# An antibody Fv on the YlxP-like protein of *Thermosipho*: a residue-by-residue study

The target is the YlxP-like protein from *Thermosipho*, and the binder is an antibody Fv. The surface it covers is built from two helices and the loops beside them. Acidic side chains stand along one helix, a phenylalanine projects from one loop, and arginines lie among hydrophobic residues. The complexes and the binding effects described here all come from structure-based prediction; nothing was measured.

Target sequence: MPVSFLEVDIRLFGVFSLKEKRSIVKRLLNDIRKKYNVSIIEYENQNSKELMTIGISFVSLNKSSAFRTQESIIEYLERNFSVENVYKEVYD

Starting Fv, heavy chain then light chain: VH: QVQLKESGPGLVAPSQSLSITCTVSGFSLSKYSVHWVRQPPGKGLEWLGMMRPSGRVSYNSALKSRLSISKDNSKSQVFLKMNSLQTDDTAMYYCASESYKGNQILEYWGQGTSVTVSS VL: DIVMTQSPSSLAMSVGQKVTMNCKSSQSVQREYTPVNLLAWYQQKPGQSPKLLIYFASRRESGVPDRFIGSGSGTDFTLTISSVEAEDLADYFCQQNHQNVVTFGGGTKVEIK

Here is the predicted structure of the unmutated complex.
Amino acid sequence: MPVSFLEVDIRLFGVFSLKEKRSIVKRLLNDIRKKYNVSIIEYENQNSKELMTIGISFVSLNKSSAFRTQESIIEYLERNFSVENVYKEVYD
Amino acid sequence: QVQLKESGPGLVAPSQSLSITCTVSGFSLSKYSVHWVRQPPGKGLEWLGMMRPSGRVSYNSALKSRLSISKDNSKSQVFLKMNSLQTDDTAMYYCASESYKGNQILEYWGQGTSVTVSS
Amino acid sequence: DIVMTQSPSSLAMSVGQKVTMNCKSSQSVQREYTPVNLLAWYQQKPGQSPKLLIYFASRRESGVPDRFIGSGSGTDFTLTISSVEAEDLADYFCQQNHQNVVTFGGGTKVEIK
Repeated sequence: MPVSFLEVDIRLFGVFSLKEKRSIVKRLLNDIRKKYNVSIIEYENQNSKELMTIGISFVSLNKSSAFRTQESIIEYLERNFSVENVYKEVYD
Repeated sequence: QVQLKESGPGLVAPSQSLSITCTVSGFSLSKYSVHWVRQPPGKGLEWLGMMRPSGRVSYNSALKSRLSISKDNSKSQVFLKMNSLQTDDTAMYYCASESYKGNQILEYWGQGTSVTVSS
Repeated sequence: DIVMTQSPSSLAMSVGQKVTMNCKSSQSVQREYTPVNLLAWYQQKPGQSPKLLIYFASRRESGVPDRFIGSGSGTDFTLTISSVEAEDLADYFCQQNHQNVVTFGGGTKVEIK
């Protein structure tokens, strides 16, 4: 049973307060949870207006489906944000 | 200092394949995306596709069936392959990179390499 | 795909005049989560590679003179040169990058008379 882990570093633009940043993060986490069967949190940079680090984990039936879901989530983030770094692993 | 340089064949016969190499310096291909853009003589810019740090590729939908983009992180090289060339594929071919701004903003451009498709 | 339409296709201006060119997208290029529009402007002088001028619709790239002004939101965008100089002879292209696909406008050629 493959287990996936993603860590995604995102740079934010046009965000002027921590209140606004936290609202964006909360909406993103909720939207990802609705679309994917995953565990997701803001992992680091909680007090930064400019940076968001997202941690994501999920299980899959096989490695092929794990890679497809990883790519789908990464594409979702890349479509909506400036992604600086992606770290990904599959534990089997 | 970020630099990109395209290297290509110059002249290619119709129906043959095009291979162009973009050699980058000043950043890692594991950090920033590299894009391919072409410009026919006297015409506008046409986006061909991009290679992401992750290895994921996006293509221009109209050209997707003829395009392949790959990279070698250790050599700091990105490769464009285009099949079934015709004379209207004659263009200047550029590679361009994103920066920390991301978002497919093409901050750095190579000088371009001219490709002529002629028999 | 999002279609980008630039107008006019060409114009000729005297030094010191105000130049205005437009870029229209077939659908919004605004980010879903953040208040940014994914619209860039590039300058291409004769014989040269394109050069980034404006990103996020209105932010000037480092080293770009203050006379270059980007504005607009959603689907309608404008590049203005407040007082054109001889060195501004170039083609100008808008670019959108919403939905992970890059599309350029057809360009506006600026000539100095």

Residues are numbered sequentially along each chain, not by an antibody scheme.

On the target, one helix contributes Ile24, Arg27, Leu28 and Asp31, and the other runs through Glu71, Glu75, Glu78 and Arg79 to Asn80. Phe13 and Gly14 lie in one loop, Phe81 to Val83 in another. In the starting model, heavy-chain Arg52 and Arg56 in CDR-H2 form salt bridges with the acidic helix, and Tyr100 in CDR-H3 lies against Arg11 and Phe13. Light-chain CDR-L1 supplies much of the rest: Glu32 pairs with Arg27, Tyr33 touches both helices, and Val36 meets Phe13, as does Phe56 of CDR-L2. Each design below is compared with the template, meaning the best design so far.

## Heavy-chain Arg52 to tyrosine, light-chain Pro35 to lysine

Tyrosine in place of heavy-chain Arg52, with lysine in place of light-chain Pro35, makes predicted binding no different, and the template stays as it was. In CDR-H2, Arg52 forms a salt bridge with target Glu78; Tyr52 gives up the charge pairing but still lies against that residue. In CDR-L1, Pro35 covers Gly14, whereas Lys35 brings a positive charge close to target Arg27. The retained contact at Glu78 may offset that unfavorable charge, though the pair cannot be separated.

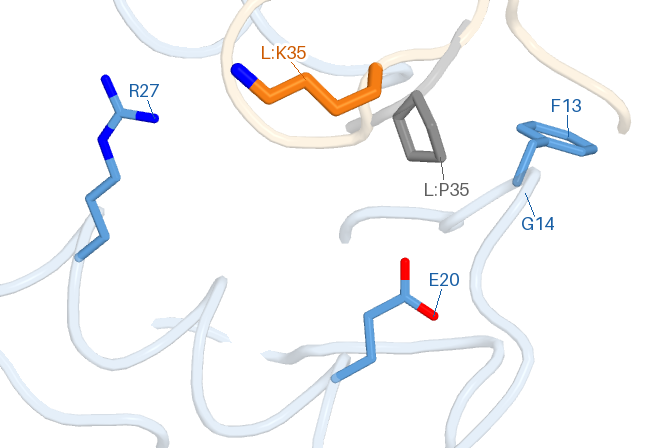
Lysine in place of light-chain Pro35, with target Phe13, Gly14, Glu20 and Arg27; the old side chain is gray, the new one orange and the target's residues blue. Each close-up shows one of several predicted models, with close polar atoms joined by dashes; the text follows the consensus of the predictions, so the two can differ.

## Light-chain Glu32 to tryptophan, light-chain Phe56 to methionine

Mutant light chain with tryptophan for Glu32 and methionine for Phe56; target binding is predicted to be diminished. The template is kept. Glu32, in CDR-L1, forms a salt bridge with target Arg27. Trp32 keeps the backbone hydrogen bond to Arg27 and reaches Leu28, Asn80 and Phe81, but it carries no charge to pair with the arginine. Met56, in CDR-L2, still touches Phe13. The whole binder also shifts, and heavy-chain Arg56 leaves Glu71. The lost charge pairing probably contributes, but neither mutation can be blamed alone.

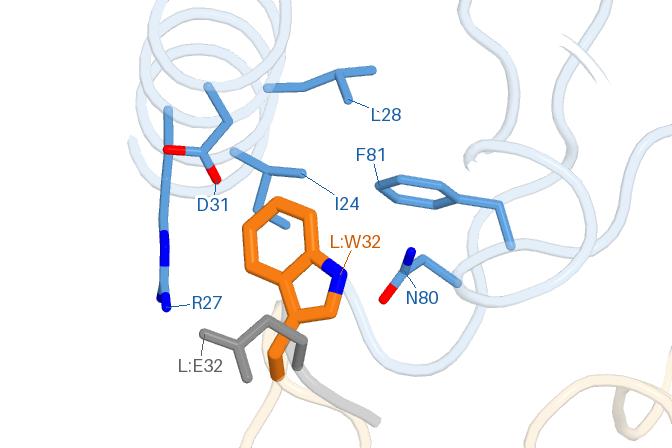
Tryptophan in place of light-chain Glu32, with target Ile24, Arg27, Leu28, Asp31, Asn80 and Phe81.

## Light-chain Tyr33 to methionine, light-chain Asn100 to glutamine

Tagged with methionine for light-chain Tyr33 and glutamine for light-chain Asn100, the binder is now predicted to bind the target far less readily. The template remains. Tyr33, in CDR-L1, lies against Arg27, Leu28, Asp31, Asn80 and Phe81 of the target and hydrogen-bonds to Asp31 and Tyr76. Asn100, in CDR-L3, rests on Arg79. The model finds no reliable placement for the mutant, so its new contacts cannot be read. Methionine is hydrophobic but lacks tyrosine's ring and hydroxyl, a likely handicap here, although the glutamine may also contribute.

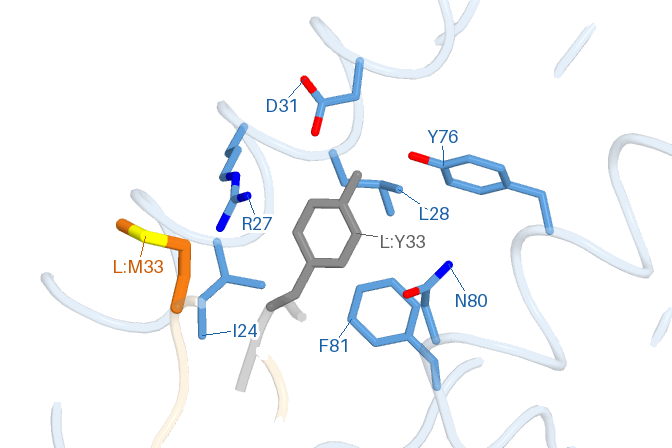
Methionine in place of light-chain Tyr33, laid onto the earlier design's pose, with target Ile24, Arg27, Leu28, Asp31, Tyr76, Asn80 and Phe81.

## Heavy-chain Pro53 to lysine

Annotation for lysine in place of heavy-chain Pro53: affinity-enhancing, by prediction. This design becomes the new template. Pro53, in CDR-H2, has no lasting contact with the target. Lys53 lightly touches Val83 and Glu84, and light-chain Gln99 now rests on Arg79. A positive charge near acidic Glu84 is a plausible source of the gain, since this mutation was made alone.

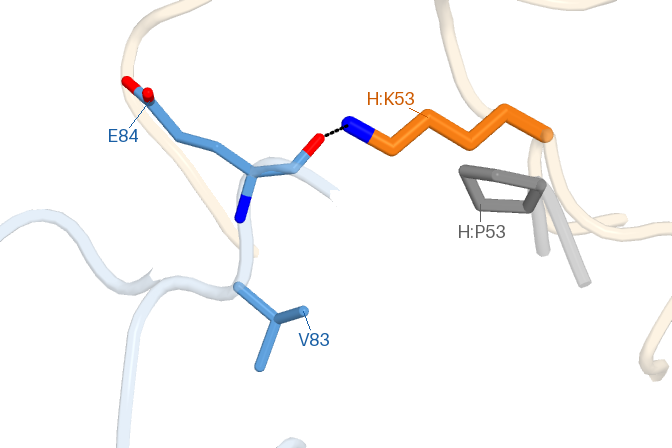
Lysine in place of heavy-chain Pro53, with target Val83 and Glu84.

## Light-chain Glu32 to glutamine, light-chain Tyr33 to histidine

With glutamine for light-chain Glu32 and histidine for light-chain Tyr33, the predicted hold of the binder on the target loosens greatly. Neither mutation is carried forward. The template's Glu32 pairs with Arg27, and its Tyr33 spans both target helices. Glutamine is neutral, and histidine is smaller than tyrosine and has no hydroxyl. Either change could cost binding, but the predicted complex is too uncertain to show which contacts fail.

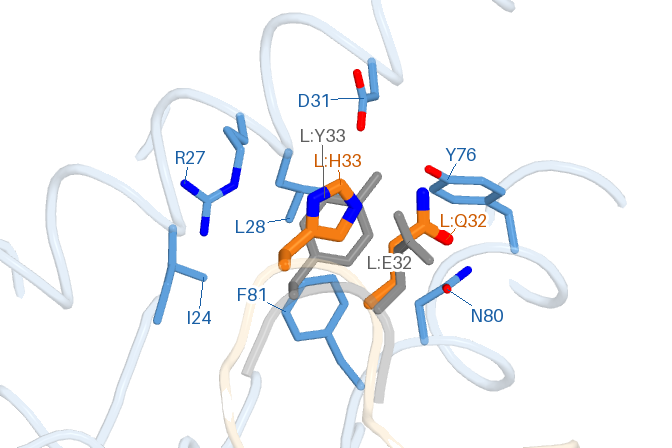
Histidine and glutamine in place of light-chain Tyr33 and Glu32, with target Ile24, Arg27, Leu28, Asp31, Tyr76, Asn80 and Phe81.

## Light-chain Tyr33 to phenylalanine

Phenylalanine in place of light-chain Tyr33 makes predicted binding far weaker, and the template is unchanged. This is the smallest test of the position: the aromatic ring stays and only the hydroxyl goes. With it goes the means to hydrogen-bond to target Asp31 and Tyr76. Those polar contacts therefore appear important, even though the mutant complex itself is not modelled with confidence.

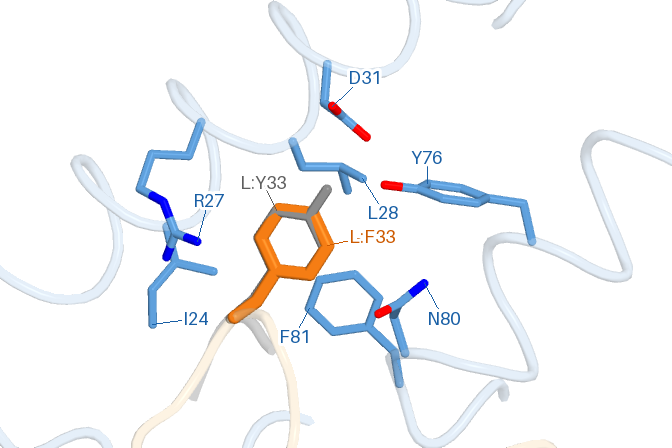
Phenylalanine in place of light-chain Tyr33, with target Ile24, Arg27, Leu28, Asp31, Tyr76, Asn80 and Phe81.

## Heavy-chain Arg56 to aspartate, heavy-chain Asn103 to tyrosine

Mutant heavy chain with aspartate for Arg56 and tyrosine for Asn103; target binding is predicted to be greatly diminished. The template stands. Arg56, in CDR-H2, forms salt bridges with Glu71 and Glu78 and covers Ile74, despite a like charge nearby at Lys88. Asn103, in CDR-H3, only grazes Ser82. Aspartate would set a negative charge among target glutamates, which likely repels them. The tyrosine's share is unknown, and no dependable pose emerges.

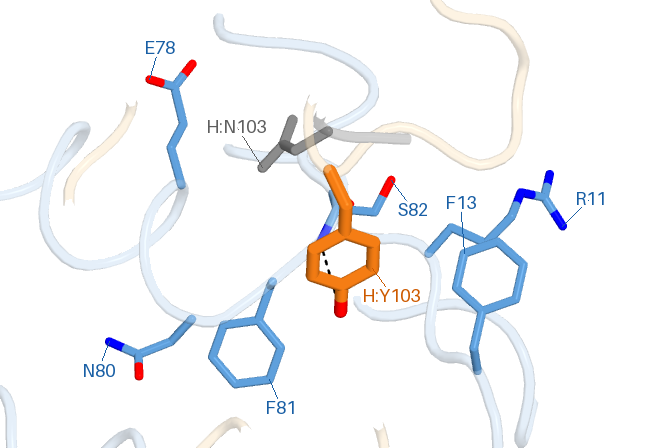
Tyrosine in place of heavy-chain Asn103, with target Arg11, Phe13, Glu78, Asn80, Phe81 and Ser82.

## Heavy-chain Arg52 to leucine, light-chain Gln99 to leucine

Tagged with leucine for both heavy-chain Arg52 and light-chain Gln99, the binder is now predicted to bind the target more readily. Both mutations enter the new template. Leu52 gives up the salt bridge with Glu78 and only brushes that residue, while Leu99, in CDR-L3, still rests on Arg79. Heavy-chain Arg56 adds a contact with Glu75. The charge at position 52 thus seems dispensable when Arg56 already serves the acidic helix, but the gain belongs to the pair.

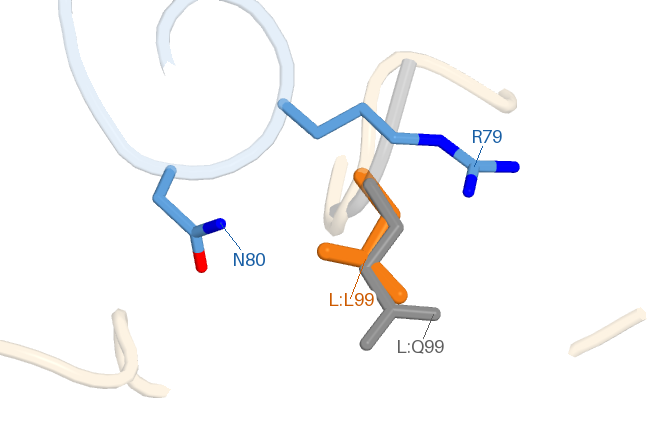
Leucine in place of light-chain Gln99, with target Arg79 and Asn80.

## Light-chain Pro35 to serine, light-chain Val36 to methionine

Annotation for serine in place of light-chain Pro35 with methionine in place of light-chain Val36: strongly affinity-reducing, by prediction. The template is retained. Ser35 loses the contact with target Gly14, while Met36 keeps Phe13 and gains Gly14. Serine is smaller and more polar than proline, which may weaken this patch. The contacts hardly account for so large a loss, and the two changes remain entangled.

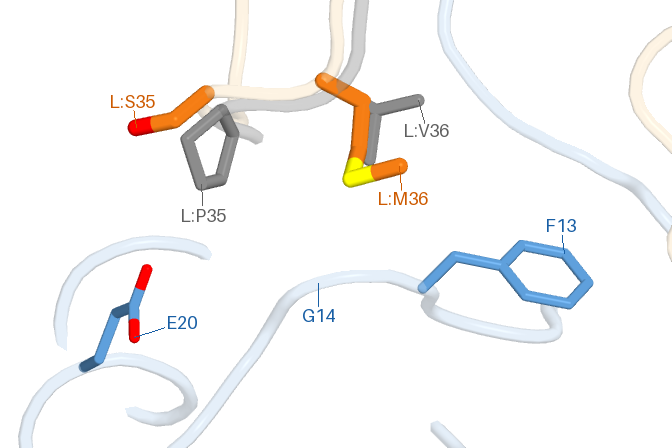
Methionine and serine in place of light-chain Val36 and Pro35, with target Phe13, Gly14 and Glu20.

## Light-chain Tyr33 to asparagine

With asparagine for light-chain Tyr33, the predicted hold of the binder on the target loosens greatly, and the template keeps its tyrosine. Asparagine is polar but small and has no aromatic ring. It probably cannot replace the broad contact that Tyr33 makes with Arg27, Leu28, Asp31, Tyr76, Asn80 and Phe81. Once more, the mutant's own placement is unreliable.

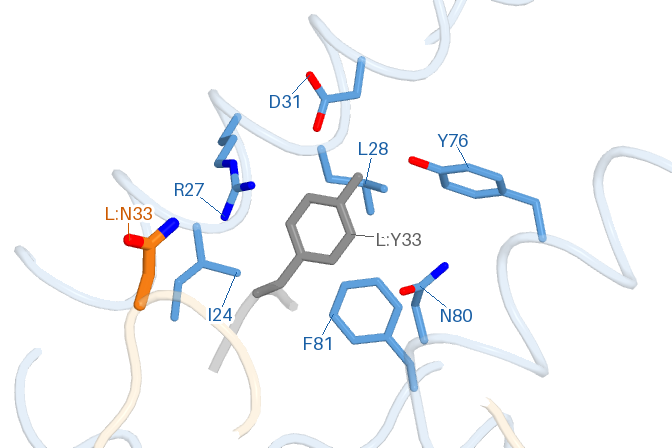
Asparagine in place of light-chain Tyr33, laid onto the earlier design's pose, with target Ile24, Arg27, Leu28, Asp31, Tyr76, Asn80 and Phe81.

## Heavy-chain Asn103 to tyrosine, light-chain Val36 to isoleucine

Tyrosine in place of heavy-chain Asn103, with isoleucine in place of light-chain Val36, makes predicted binding far weaker. The template carries on unaltered. Tyr103 gains substantial contact with Phe13, Phe81 and Ser82, where Asn103 only grazed Phe13 and Ser82. Ile36, however, merely skims Phe13 and Gly14, and Val36 had a firmer contact with Phe13. The bulkier side chains may fit poorly, but the added contacts at position 103 leave the size of the loss unexplained.

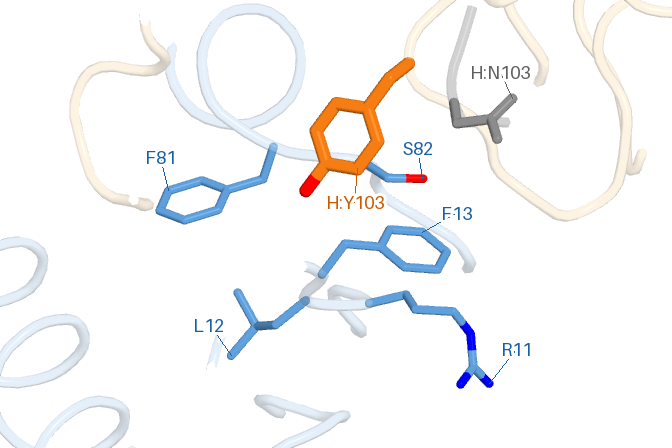
Tyrosine in place of heavy-chain Asn103, with target Arg11, Leu12, Phe13, Phe81 and Ser82.

## Light-chain Glu32 to serine, light-chain Thr34 to phenylalanine

Mutant light chain with serine for Glu32 and phenylalanine for Thr34; target binding is predicted to be greatly diminished. Neither mutation is adopted. Ser32 keeps the backbone hydrogen bond to Arg27 but not the salt bridge. Phe34 expands a contact with Ile24 into a wide one with Leu12, Phe13, Val15, Ile24 and Phe81. Heavy-chain Lys53 loses its hydrogen bond to the backbone of Val83. The missing charge at position 32 may matter, but extra hydrophobic contact plainly does not rescue the design.

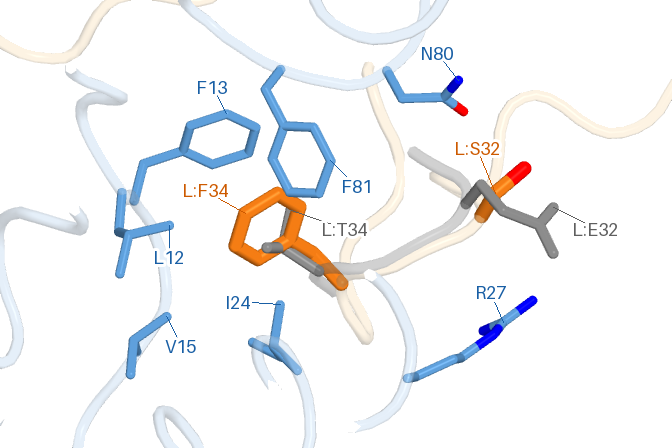
Phenylalanine and serine in place of light-chain Thr34 and Glu32, with target Leu12, Phe13, Val15, Ile24, Arg27, Asn80 and Phe81.

## Heavy-chain Leu52 to isoleucine

Tagged with isoleucine for heavy-chain Leu52, the binder is now predicted to bind the target far less readily. Leu52 stays in the template. Both side chains are hydrophobic and equal in size, differing only in where they branch, and both just brush Glu78. The contacts do not explain the loss.

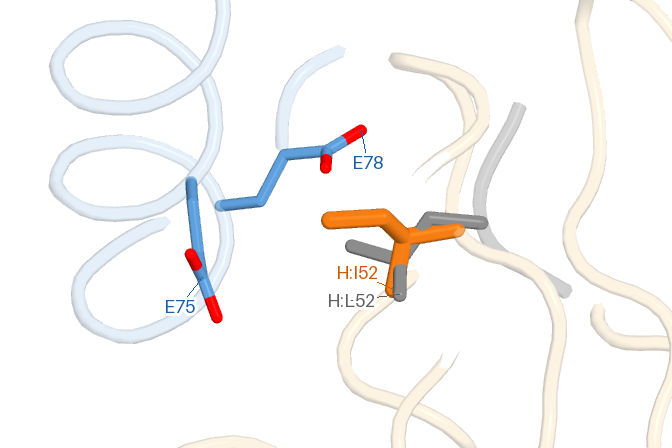
Isoleucine in place of heavy-chain Leu52, the old binder laid onto the new pose, with target Glu75 and Glu78.

## Light-chain Thr34 to valine

Annotation for valine in place of light-chain Thr34: strongly affinity-reducing, by prediction. The threonine is kept. Valine is close to threonine in size but lacks the hydroxyl. Val34 holds Ile24 and adds Gly14 and Val15, yet its neighbors suffer: Pro35 leaves Gly14, Val36 leaves Phe13, and Arg31 loses its hydrogen bond to the backbone of Asn80. The loss probably reflects this disturbance of CDR-L1 more than the contacts of residue 34 itself.

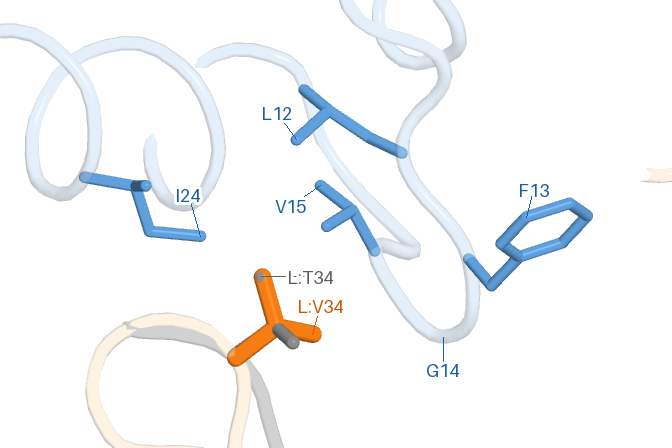
Valine in place of light-chain Thr34, with target Leu12, Phe13, Gly14, Val15 and Ile24.

## Light-chain Phe56 to asparagine, light-chain Leu99 to serine

With asparagine for light-chain Phe56 and serine for light-chain Leu99, the predicted hold of the binder on the target loosens. The template persists. Asn56 loses the contact with Phe13, while Ser99 still touches Arg79. A small polar side chain is a poor substitute for an aromatic one beside a phenylalanine, a likely part of the cost, though the serine may add to it.

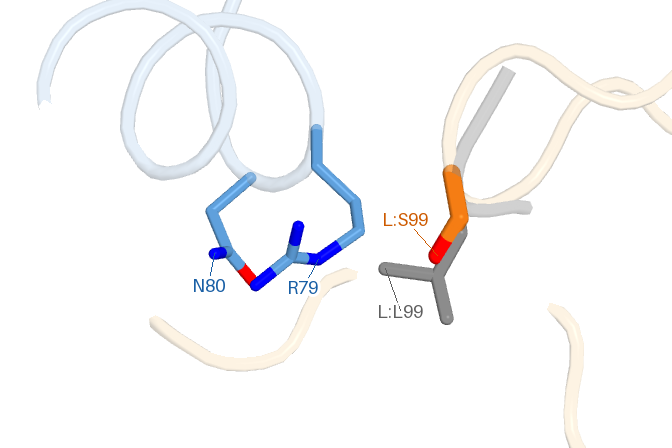
Serine in place of light-chain Leu99, with target Arg79 and Asn80.

## Heavy-chain Ser58 to threonine, light-chain Arg31 to asparagine

Threonine in place of heavy-chain Ser58, with asparagine in place of light-chain Arg31, makes predicted binding stronger, and both mutations join the template. Position 58, in CDR-H2, has no lasting target contact before or after. Asn31 keeps the hydrogen bond to the backbone of Asn80 but gives up the contacts with the Asn80 and Phe81 side chains. Nearby, Glu32 loses its salt bridge with Arg27. The contacts do not explain the improvement, and the two mutations cannot be ranked.

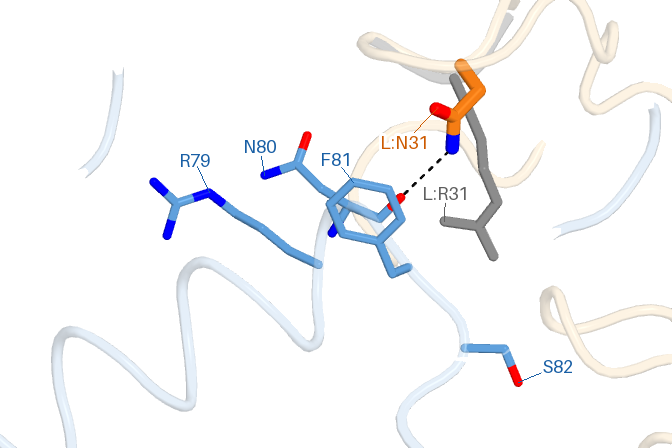
Asparagine in place of light-chain Arg31, with target Arg79, Asn80, Phe81 and Ser82.

## The final design

This last template is the best design overall, and its predicted binding is far better than that of the starting Fv. It carries leucine at 52, lysine at 53 and threonine at 58 in the heavy chain, and asparagine at 31 and leucine at 99 in the light chain. Its interface is modelled with confidence.

Final Fv, heavy chain then light chain: VH: QVQLKESGPGLVAPSQSLSITCTVSGFSLSKYSVHWVRQPPGKGLEWLGMMLKSGRVTYNSALKSRLSISKDNSKSQVFLKMNSLQTDDTAMYYCASESYKGNQILEYWGQGTSVTVSS VL: DIVMTQSPSSLAMSVGQKVTMNCKSSQSVQNEYTPVNLLAWYQQKPGQSPKLLIYFASRRESGVPDRFIGSGSGTDFTLTISSVEAEDLADYFCQQNHLNVVTFGGGTKVEIK

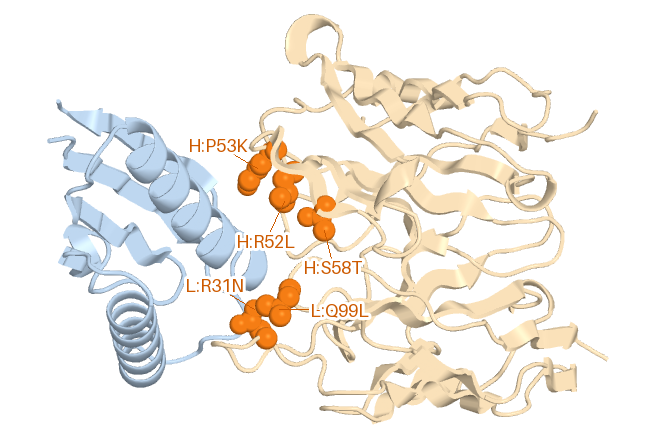
The whole final complex, with the target pale blue, the binder pale orange and the side chains that differ from the start shown as orange spheres.

## What this target wants from a binder

The predictions favor, above all, a tyrosine at light-chain position 33, between the two target helices. Phenylalanine and asparagine each fail there alone, which suggests that both the hydroxyl and the ring are needed; methionine and histidine also fail, though in company. Next door, threonine is favored at 34, since valine alone costs heavily and phenylalanine fares no better in a pair.

The acidic helix calls for positive charge at heavy-chain Arg56, though aspartate was tried there only alongside another mutation. Lysine at heavy-chain 53, near Val83 and Glu84, is the clearest single gain. At heavy-chain 52 a charge seems unnecessary: leucine is favored within its pair, and isoleucine is clearly disfavored for reasons the contacts do not show.

Around target Phe13, the predictions favor keeping light-chain Val36 and Phe56, although every replacement of either came with a second change. Pro35 is less certain, because lysine there was tolerated in one pair and serine appeared in a poor one. Glu32 is also best kept for now. All its replacements sit in weaker designs, yet the final model does without its salt bridge while retaining its backbone hydrogen bond to Arg27. Light-chain 99 suits leucine against Arg79, and 31 suits a small polar asparagine, each with the doubt that attaches to a paired mutation.

What to avoid is negative charge facing the glutamates, loss of the Tyr33 hydroxyl or ring, and bulk added for its own sake. Tyrosine at heavy-chain 103 and phenylalanine at light-chain 34 both gain contacts within designs predicted to bind far worse. On this surface, more contact is not a reliable sign of better binding.